# Replacements in an antibody Fv against YhcF

The target was YhcF, a GntR-family DNA-binding transcriptional regulator from Bacillota.

Target sequence: MPWNFDNSIPIYLQIMNEIQRKIFSSELHPGDKLPSIRDLAKEANVNPNTMQKALQELEALGLIQTERTSGKFVTEEEAKILQLKESYIEDKLKPFLTEMKKLGLAKADVIDRITRCKEETT

Starting Fv, numbered sequentially along each chain: VH: EVQLVQSGAEVKKPGSSVKVSCKASGGSFSSSGYSWVRQAPGQGLEWMGGIHLLFGILNYAQKFQGRVTITADESTSTAYMELSSLRSEDTAVYYCARRVRKPEVRIIWGQGTLVTVSS VL: NFMLTQPHSVSESPGKTVTISCTRSSGSAWNPVKYWYQQRPGSAPTTVIYRYDERPSGVPDRFSGSIDSSSNSASLTISGLKTEDEADYYCQSNGDRGLGVVFGGGTKLTVL

Predicted starting complex, target first:
């Protein structure tokens, strides 16, 4: 999908999410080279400084590493990727489960509904 | 050195199923992804699907969705691909492939398994 | 998703240089060609280029890879051609949005 930003959320966070999804889905593999900041900013139609901030934050998380003169790469540390993927999933699940509990659903009820839920196609 | 050894050639009748194995030696089995790729006689490489146990990923090419099942057994370091409802056009050499990182990043291929579908 | 297009065949004389192109059908900064494979008749493919332009140990330095983002293409260049280089060559990238792996159609290299 092309980049599609929500103006109510800082753009650099949405960029981070998109790159994280590429890594966690194995579209980007450990050790893969990322496109240059210039190319990414063009593709996303964003200010290069905004793209740089997103990449800096991913590097601070340990998902991206800079190799001097060679560019930025996905970390080779697969355990780190798995750890961050699990945290990312937990961050999605906890608010969802909290809301379902407020509606009076037990965990078993939520699981049953998930099993019967049709996935939307577009 | 990582090596992938596949099960032997098979002759199958239309409508049956085949299950090809790919045993890995060297490196950690669960920390790497495995792809299944086939090649019909005189044709190019066609990706069928892949599995990555550590990341919990299982993907199938749309063409094979519903007919292909990819599994893995960590205790034996073996990946499997099962293709059902076989037709003559499924005659091909079936490869497993894996990404390795030492001493350098590359893709390692199994020797291939010829599956012949004929009446 | 996208397609990777290679010439069906190329040929050149021993000692010369050949370049095999691999062109994506649509542009994206994310999934350039990452791998090139050599496949001799009756054998499994082997990696000759990984990580866009790097060679595994044991692959002669006369093999080189390059990426040209402006033309959505990649190239495998083989200099000092030898008769043992006669093989089929495939490029590969990852698919967009986790849609698996994309192979080029393959190029038969003949060394005359």
């Amino acid at each position: 999908m092309p980049w599609n930003f929500d103006n109510s959320i800082p753009i650099y966070l949405q960029i981070m999410n998109e790159i994280q999804r590429k890594i966690f889905s194995s579209e980007l593999h450990p050790g893969d080279k990322l496109p240059s900041i210039r190319d990414l900013a063009k593709e996303a139609n964003v200010n290069p400084n905004t793209m740089q901030k997103a990449l800096q934050e991913l590097e601070a998380l340990g998902l991206i590493q800079t190799e001097r003169t060679s560019g930025k790469f996905v970390t080779e540390e697969e355990a780190k990727i798995l750890q961050l993927k699990e945290s990312y999933i937990e961050d999605k699940l906890k608010p969802f489960l909290t809301e379902m509990k407020k509606l009076g659903l037990a965990k078993a009820d939520v699981i049953d509904r998930i099993t019967r839920c049709k996935e939307e196609t577009t | 050195e990582v090596q992938l050894v596949q099960s032997g050639a098979e002759v199958k009748k239309p409508g049956s199923s085949v299950k090809v194995s790919c045993k890995a030696s060297g490196g950690s089995f669960s920390s790497s992804g495995y792809s299944w790729v086939r090649q019909a006689p005189g044709q190019g490489l066609e990706w069928m699907g892949g599995i990555h146990l550590l990341f919990g990923i299982l993907n199938y090419a749309q063409k094979f969705q519903g007919r292909v099942t990819i599994t893995a057994d960590e205790s034996t370091s073996t990946a499997y691909m099962e293709l059902s409802s076989l037709r003559s056009e499924d005659t091909a050499v079936y490869y497993c492939a894996r990404r390795v990182r030492k001493p350098e990043v590359r893709i390692i291929w199994g020797q291939g398994t010829l599956v012949t579908v004929s009446s | 998703n996208f397609m990777l297009t290679q010439p069906h065949s190329v040929s050149e004389s021993p000692g010369k240089t050949v370049t095999i192109s691999c062109t994506r059908s649509s542009g994206s900064a994310w999934n350039p060609v990452k791998y090139w494979y050599q496949q001799r008749p009756g054998s499994a493919p082997t990696t000759v280029i990984y990580r866009y332009d790097e060679r595994p140990s044991g692959v002669p330095d006369r093999f080189s890879g390059s990426i040209d983002s402006s033309s959505n293409s990649a190239s495998l260049t083989i200099s000092g051609l030898k008769t043992e280089d006669e093989a089929d060559y495939y490029c590969q990238s990852n698919g967009d949005r986790g849609l698996g792996v994309v192979f080029g159609g393959g190029t038969k290299l003949t060394v005359l």

Every structure and binding outcome described here was computed, and none was measured.

1. The first variant combined VH L54K in CDR-H2 with VL N94Y and G98P in CDR-L3. VH L54 had rested against target E78 and L82, VL N94 against target H29, and VL G98 had grazed target S25 and E27. With these replacements, affinity was predicted to fall, so the start remained the running best. The variant could not be placed reliably on the target. Lysine may have suited the nonpolar target L82 poorly, but its effect was not isolated.

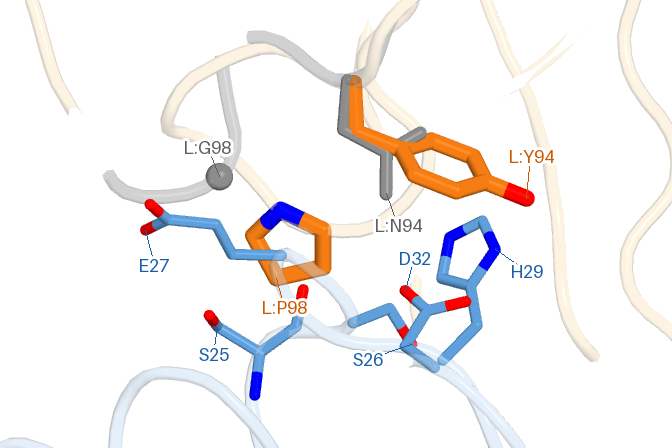
VL N94Y and G98P laid onto the earlier pose near target S25, E27 and H29, with old side chains gray, new ones orange and target residues blue. Throughout, dashed lines are the polar contacts of just the one model drawn; the text counts only contacts that most of the models share.

2. This variant carried VH R99L with VL W30E and D96N. VH R99, in CDR-H3, had hydrogen-bonded to the target P30 backbone, and VL D96 had brushed target E27. VL W30, in CDR-L1, had nestled among target W3, I19, K22, L28, P35 and L40 and hydrogen-bonded to E43. Next to the running best, the variant was predicted to bind worse. No dependable pose emerged. A plausible cost was putting charged glutamate into the largely hydrophobic site that tryptophan had filled.

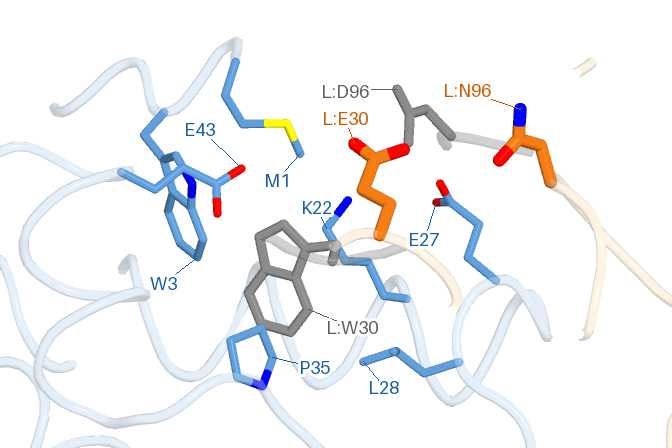
VL W30E and D96N near target W3, K22, E27, L28 and P35.

3. VH R99Y was tried with VL G27R in CDR-L1 and V101M in CDR-L3. Of the old residues, only VH R99 had a steady contact, its bond to the target P30 backbone. The model indicated greatly improved binding, and this became the running best. VH Y99 lay against target H29, while neither new VL residue engaged the target steadily. Elsewhere, VL A29 gained target D39 and E43, VH F55 traded target L82 for P30, and VL R51 lost its salt bridge to target E67. The contacts did not explain so large a gain, which might have come indirectly through loop shape.

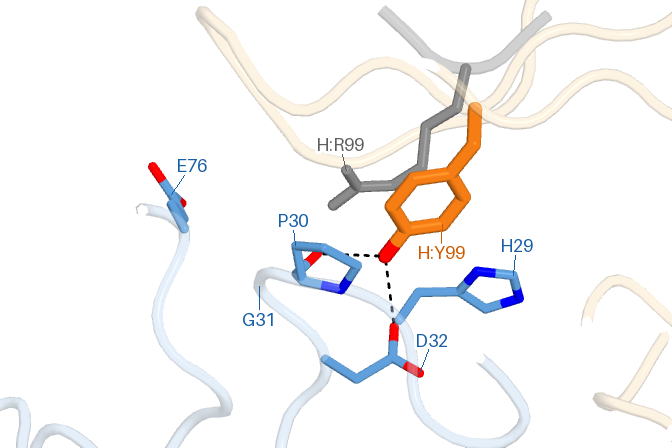
VH R99Y near target H29, P30, D32 and E76.

4. Next came VL W30F, N31H and G98N. VL W30 had filled its hydrophobic site, VL N31 had hydrogen-bonded to target E27, and VL G98 had skimmed target S25 to E27. With these replacements, the binder was expected to bind less avidly, and they were dropped. VL F30 kept target K22, L28, P35 and L40 but no longer reached W3 or I19. VL H31 touched target E27 without the hydrogen bond, and VL N98 met target S26, while VL L99 lost its backbone bond there. A less completely filled site and fewer hydrogen bonds could both have contributed.

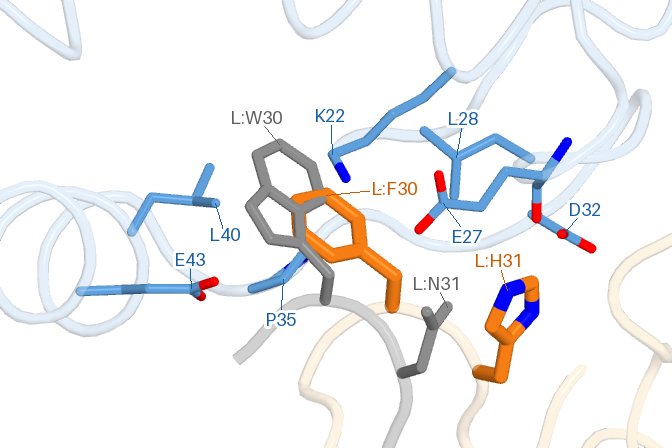
VL W30F and N31H near target K22, E27, L28, P35 and L40.

5. VH F55V, in CDR-H2, was made alone. The phenylalanine had lain against target P30, E78 and I81, with its backbone hydrogen-bonded to target K85. With valine there, predicted affinity fell sharply, and the running best stood. No trustworthy pose was available, but the loss belonged to this one replacement. Short, branched valine probably could not cover the helical surface that the aromatic ring had spanned.

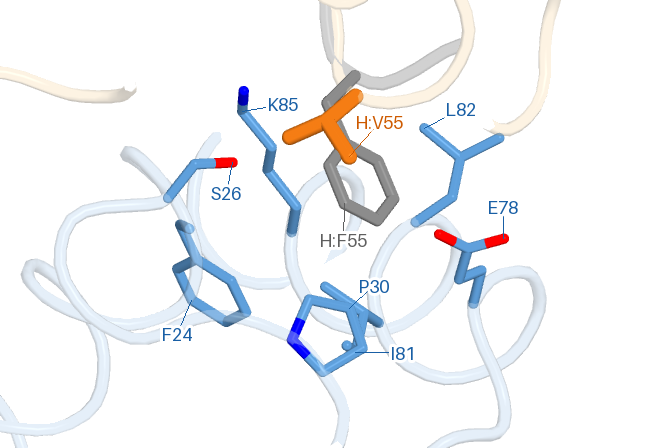
VH F55V near target P30, E78, I81, L82 and K85.

6. This variant joined VH K102R in CDR-H3 to VL G98P and G100A. VH K102 had only brushed target E76, VL G98 had skimmed target S25 to E27, and VL G100 had no lasting contact. It was predicted to bind about as well as the running best, which was retained. VH R102 stayed marginal, VL A100 made no steady contact, and VL P98 leaned on target S25. VH I57 lost target S26, and VL N31 its bond to target E27. These peripheral positions appeared to tolerate the changes, suggesting that proline alone had not caused the loss in variant 1.

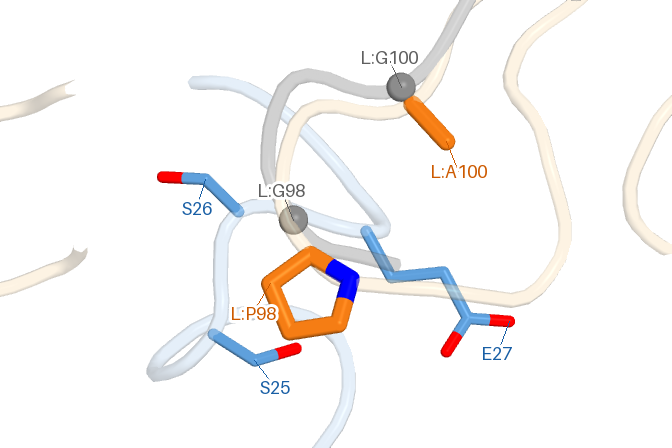
VL G98P and G100A near target S25, S26 and E27.

7. VH L54F was combined with VL A29Y and R51M. VH L54 had touched target L82, and VL A29 had sat against target P35, D39 and E43. VL R51, in CDR-L2, had contacted target F73, bonded to the G31 backbone and formed a salt bridge with E76. The calculation showed severely impaired binding, and the variant was set aside. VH F54 reached target E78, A79 and L82, VL Y29 exchanged target P35 for K42, and VL M51 moved to target D32 and K33. Losing arginine's polar bonds, or forcing a ring into alanine's space, may have outweighed the added packing.

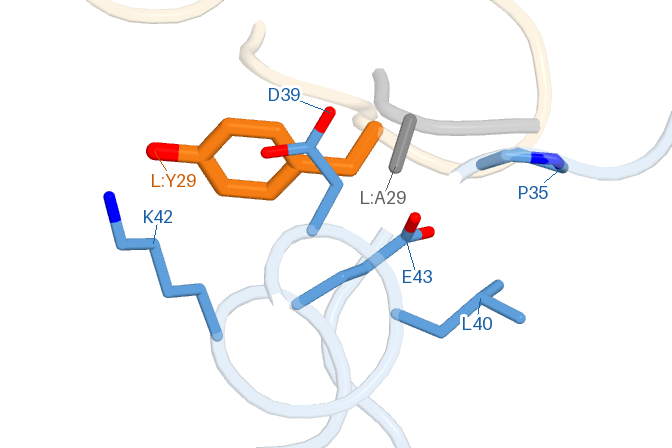
VL A29Y near target P35, D39, K42 and E43.

8. The replacements here were VH F55H with VL N31T and N94Y. VH F55 had covered target P30, E78 and I81. VL N31 had hydrogen-bonded to target E27, and VL N94 to target D32 and the E27 backbone. So altered, the binder was expected to bind far less avidly, and the running best was kept. Its placement was too uncertain to give contacts. Histidine is more polar than phenylalanine and tyrosine much bulkier than asparagine, so either could have spoiled the fit.

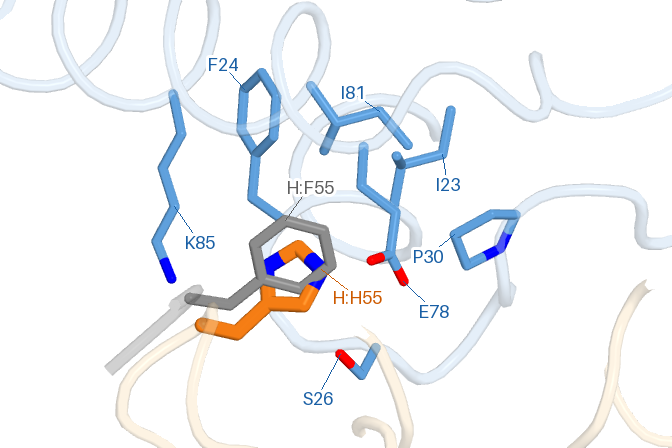
VH F55H near target F24, P30, E78 and I81.

9. VH G33P, H52S and R101K changed each VH CDR. VH G33 had no steady contact, VH H52 had grazed target S26, and VH R101 had touched target P30 and formed a salt bridge with E78. With this set, affinity was predicted to rise, and the variant became the running best. VH K101 kept the salt bridge and also lay against target E76. VH P33 just reached target H29, and VH S52 had no stable partner. VH L54 gained target E78 and VH F55 regained target L82, so CDR-H2 may have settled better against that helix, though no single replacement could be credited.

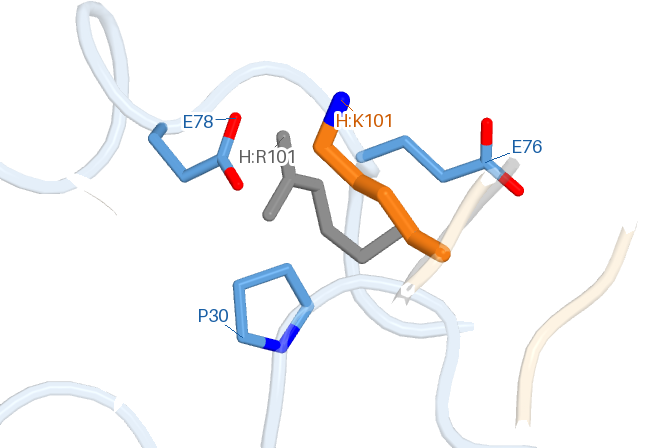
VH R101K near target P30, E76 and E78.

10. VL S28H, N31Y and L99N followed. VL S28 had brushed target E43, VL N31 had hydrogen-bonded to target E27, and VL L99 had held target S26 through packing and a bond between backbones. Beside the running best, this variant bound far worse in the model and was discarded. VL H28 had no steady contact, VL Y31 bonded to target K22 instead, and VL N99 only skimmed target S25, S26 and H29. VH I57 also lost target S26, making a loosened grip on that loop one likely cause.

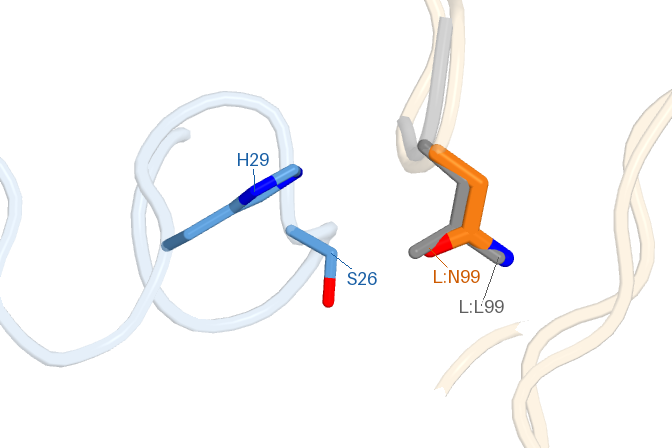
VL L99N near target S26 and H29.

11. This variant carried VL A29K, Y52Q and N94R. VL A29 had fitted against target P35, D39 and E43. VL Y52, in CDR-L2, had lain along target K33 and bonded to its backbone, while VL N94 had bonded to target E27 and D32. The model returned greatly impaired binding, leaving the running best unchanged. There was no reliable pose to inspect. Although the new positive charges suited the acidic neighbours in principle, the long side chains may not have fitted, and removing the tyrosine ring may have added to the cost.

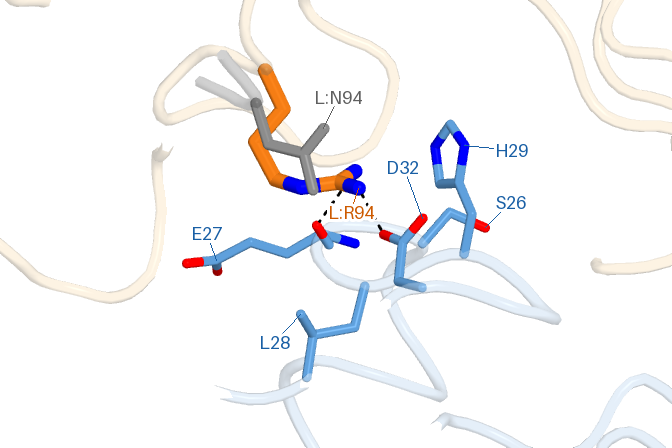
VL N94R near target E27, H29 and D32.

12. VL S28R, Y52I and G95E were made together. VL S28 and G95 had lightly touched target E43 and E27, respectively, and VL Y52 had held target K33. With these changes, much less avid binding was predicted, and none was kept. The pose was again unresolved. Isoleucine's side chain cannot hydrogen-bond, and the new glutamate might have repelled target E27, but both explanations remained conjecture.

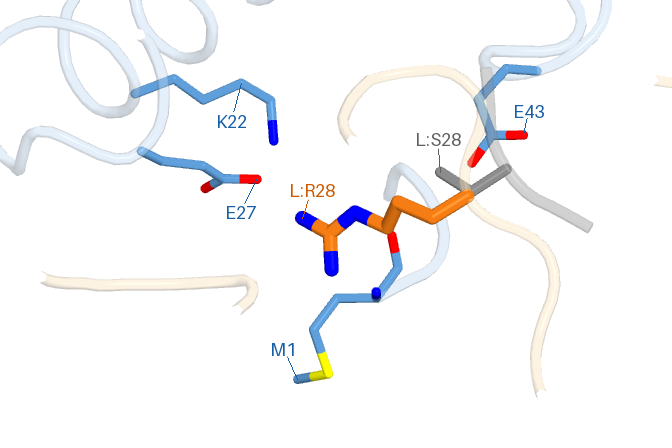
VL S28R near target M1, K22, E27 and E43.

13. VH F55V and I57Y were paired with VL Y52W. VH F55 had covered target E78, I81 and L82, VH I57 had touched target S25 and S26, and VL Y52 had held target K33. Under these replacements, affinity was expected to drop steeply, and the running best stayed. VH V55 kept its backbone bond to target K85 but lost the packing, and VH Y57 retained only target S26. VL W52 touched target K33 without the hydrogen bond, while VL A29 and W30 lost target P35. Given variant 5, the valine probably accounted for at least part of the drop.

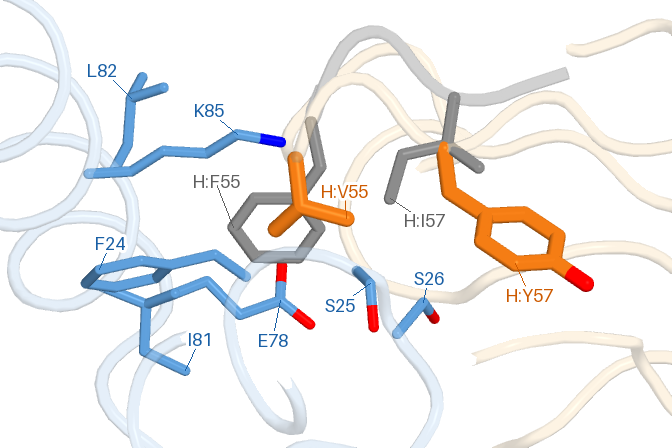
VH F55V and I57Y near target S25, S26, E78, I81 and L82.

14. VH S31H was a single replacement in CDR-H1, where serine had made only glancing contact with target E78. Compared with the running best, the variant was computed to bind about equally well, and it was not carried forward. Histidine likewise only grazed target E78, so the larger side chain apparently found little to gain or disturb.

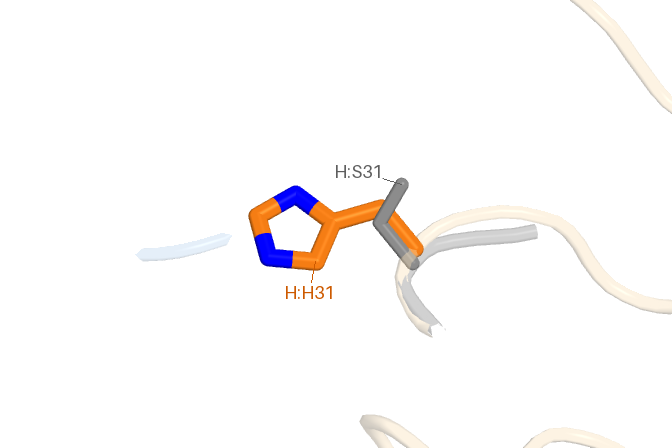
VH S31H, with no target residue near enough to be drawn.

15. VH Y99R, made alone, restored the starting residue. The tyrosine had by now been resting on target H29 and hydrogen-bonding to D32 and the P30 backbone. The model reported improved binding, and this became the running best. VH R99 kept the bond to target P30 and added a salt bridge to E76. VH S31 gained a hydrogen bond to target E78, although VL N31 and R51 lost theirs to target E27 and G31. A positive charge probably suited this acidic patch better. That suggested the gain in variant 3 had come from its VL replacements, though the surrounding sequence had since changed.

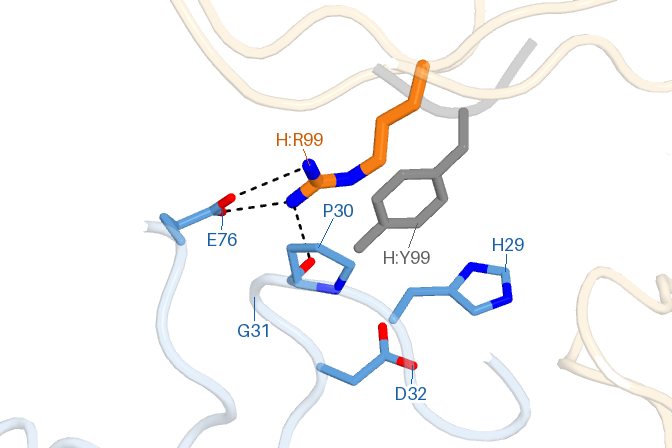
VH Y99R near target H29, P30, D32 and E76.

16. VH I57R was tried with VL S28G and G98A. VH I57 had rested on target S25 and S26, VL S28 had brushed target E43, and VL G98 had skimmed target S25 to E27. With this combination, the binder was predicted to bind much less avidly, and it was not adopted. VH R57 exchanged packing for a bond to the target S25 backbone, VL A98 touched target S26, and VL G28 had no steady contact. VL A29 and N94 lost hydrogen bonds to target E43 and E27, and VL W30 lost target I19. These scattered losses suggested that the VL loops had shifted.

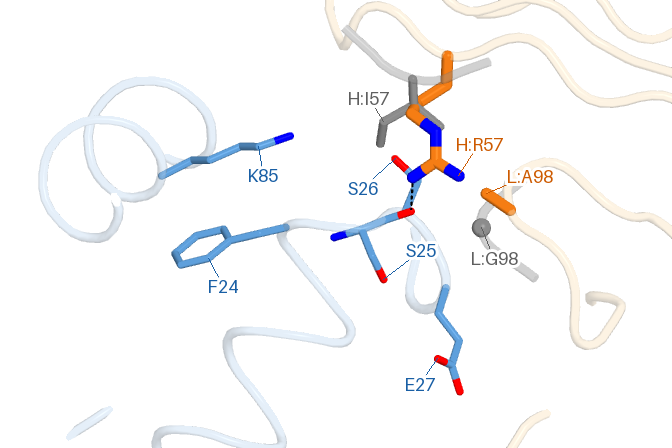
VH I57R and VL G98A near target S25, S26 and E27.

17. This variant combined VL S28R, N94K and G98N. VL N94 had hydrogen-bonded to target D32 and the E27 backbone, whereas VL S28 had only grazed target E43, and VL G98 target S25 to E27. With these replacements, a large decrease in affinity was predicted, and the running best held. VL K94 touched target E27 and formed a salt bridge with D32, VL N98 bonded to target S25, and VL R28 remained peripheral. VH R99 switched its salt bridge from target E76 to D32, and VL R51 lost its bridge to target E67. The new charge pairs may have come at the expense of a better-arranged network.

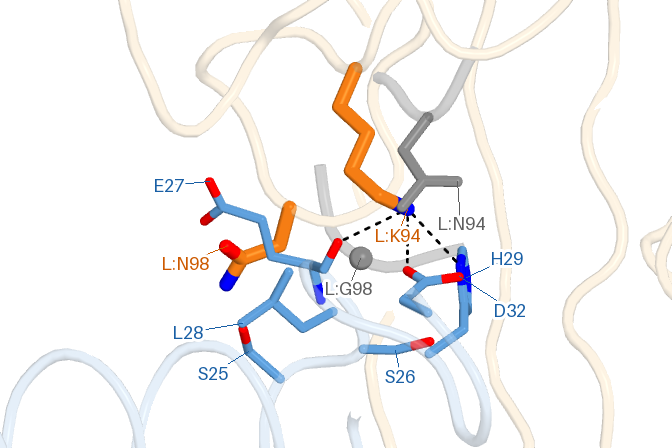
VL N94K and G98N near target S25, E27 and D32.

The best design overall was variant 15, which differed from the start by VH G33P, H52S and R101K and VL G27R and V101M. It was predicted to bind far better than the start, with moderate confidence in the modelled interface.

Final sequence: VH: EVQLVQSGAEVKKPGSSVKVSCKASGGSFSSSPYSWVRQAPGQGLEWMGGISLLFGILNYAQKFQGRVTITADESTSTAYMELSSLRSEDTAVYYCARRVKKPEVRIIWGQGTLVTVSS VL: NFMLTQPHSVSESPGKTVTISCTRSSRSAWNPVKYWYQQRPGSAPTTVIYRYDERPSGVPDRFSGSIDSSSNSASLTISGLKTEDEADYYCQSNGDRGLGMVFGGGTKLTVL

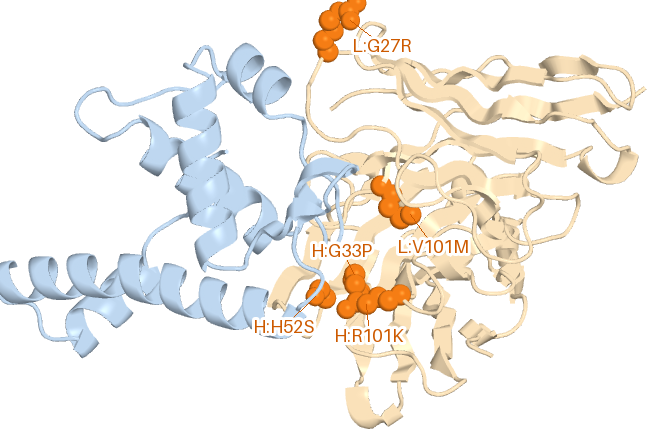
The whole final complex, with the target pale blue, the binder pale orange and side chains that differ from the start as orange spheres.

The predictions favored two aromatic anchors: VL W30 in the hydrophobic site formed by target W3, I19, L28, P35 and L40, and VH F55, beside VH L54, on the target helix bearing E78, I81 and L82. Around them, they favored positive side chains facing specific target acids: VH R99 with E76, VH K101 with E78, VL K34 with D32 and VL R51 with E67. The best design also kept small VL A29 against target P35 and D39, aromatic, hydrogen-bonding VL Y52 on target K33, compact polar VL N94 between target E27 and D32, and aliphatic VH I57 and VL L99 against target S26.

Among these preferences, only VH F55 over valine and VH R99 over tyrosine were tested alone, and the rest relied on combined replacements or modelled contacts. Within that limit, the predictions argued against smaller or more polar anchors, bulky residues at VL 29 or 94, and replacing VL Y52 or the aliphatic residues at target S26. They favored keeping the accepted replacements together, including those without steady target contacts.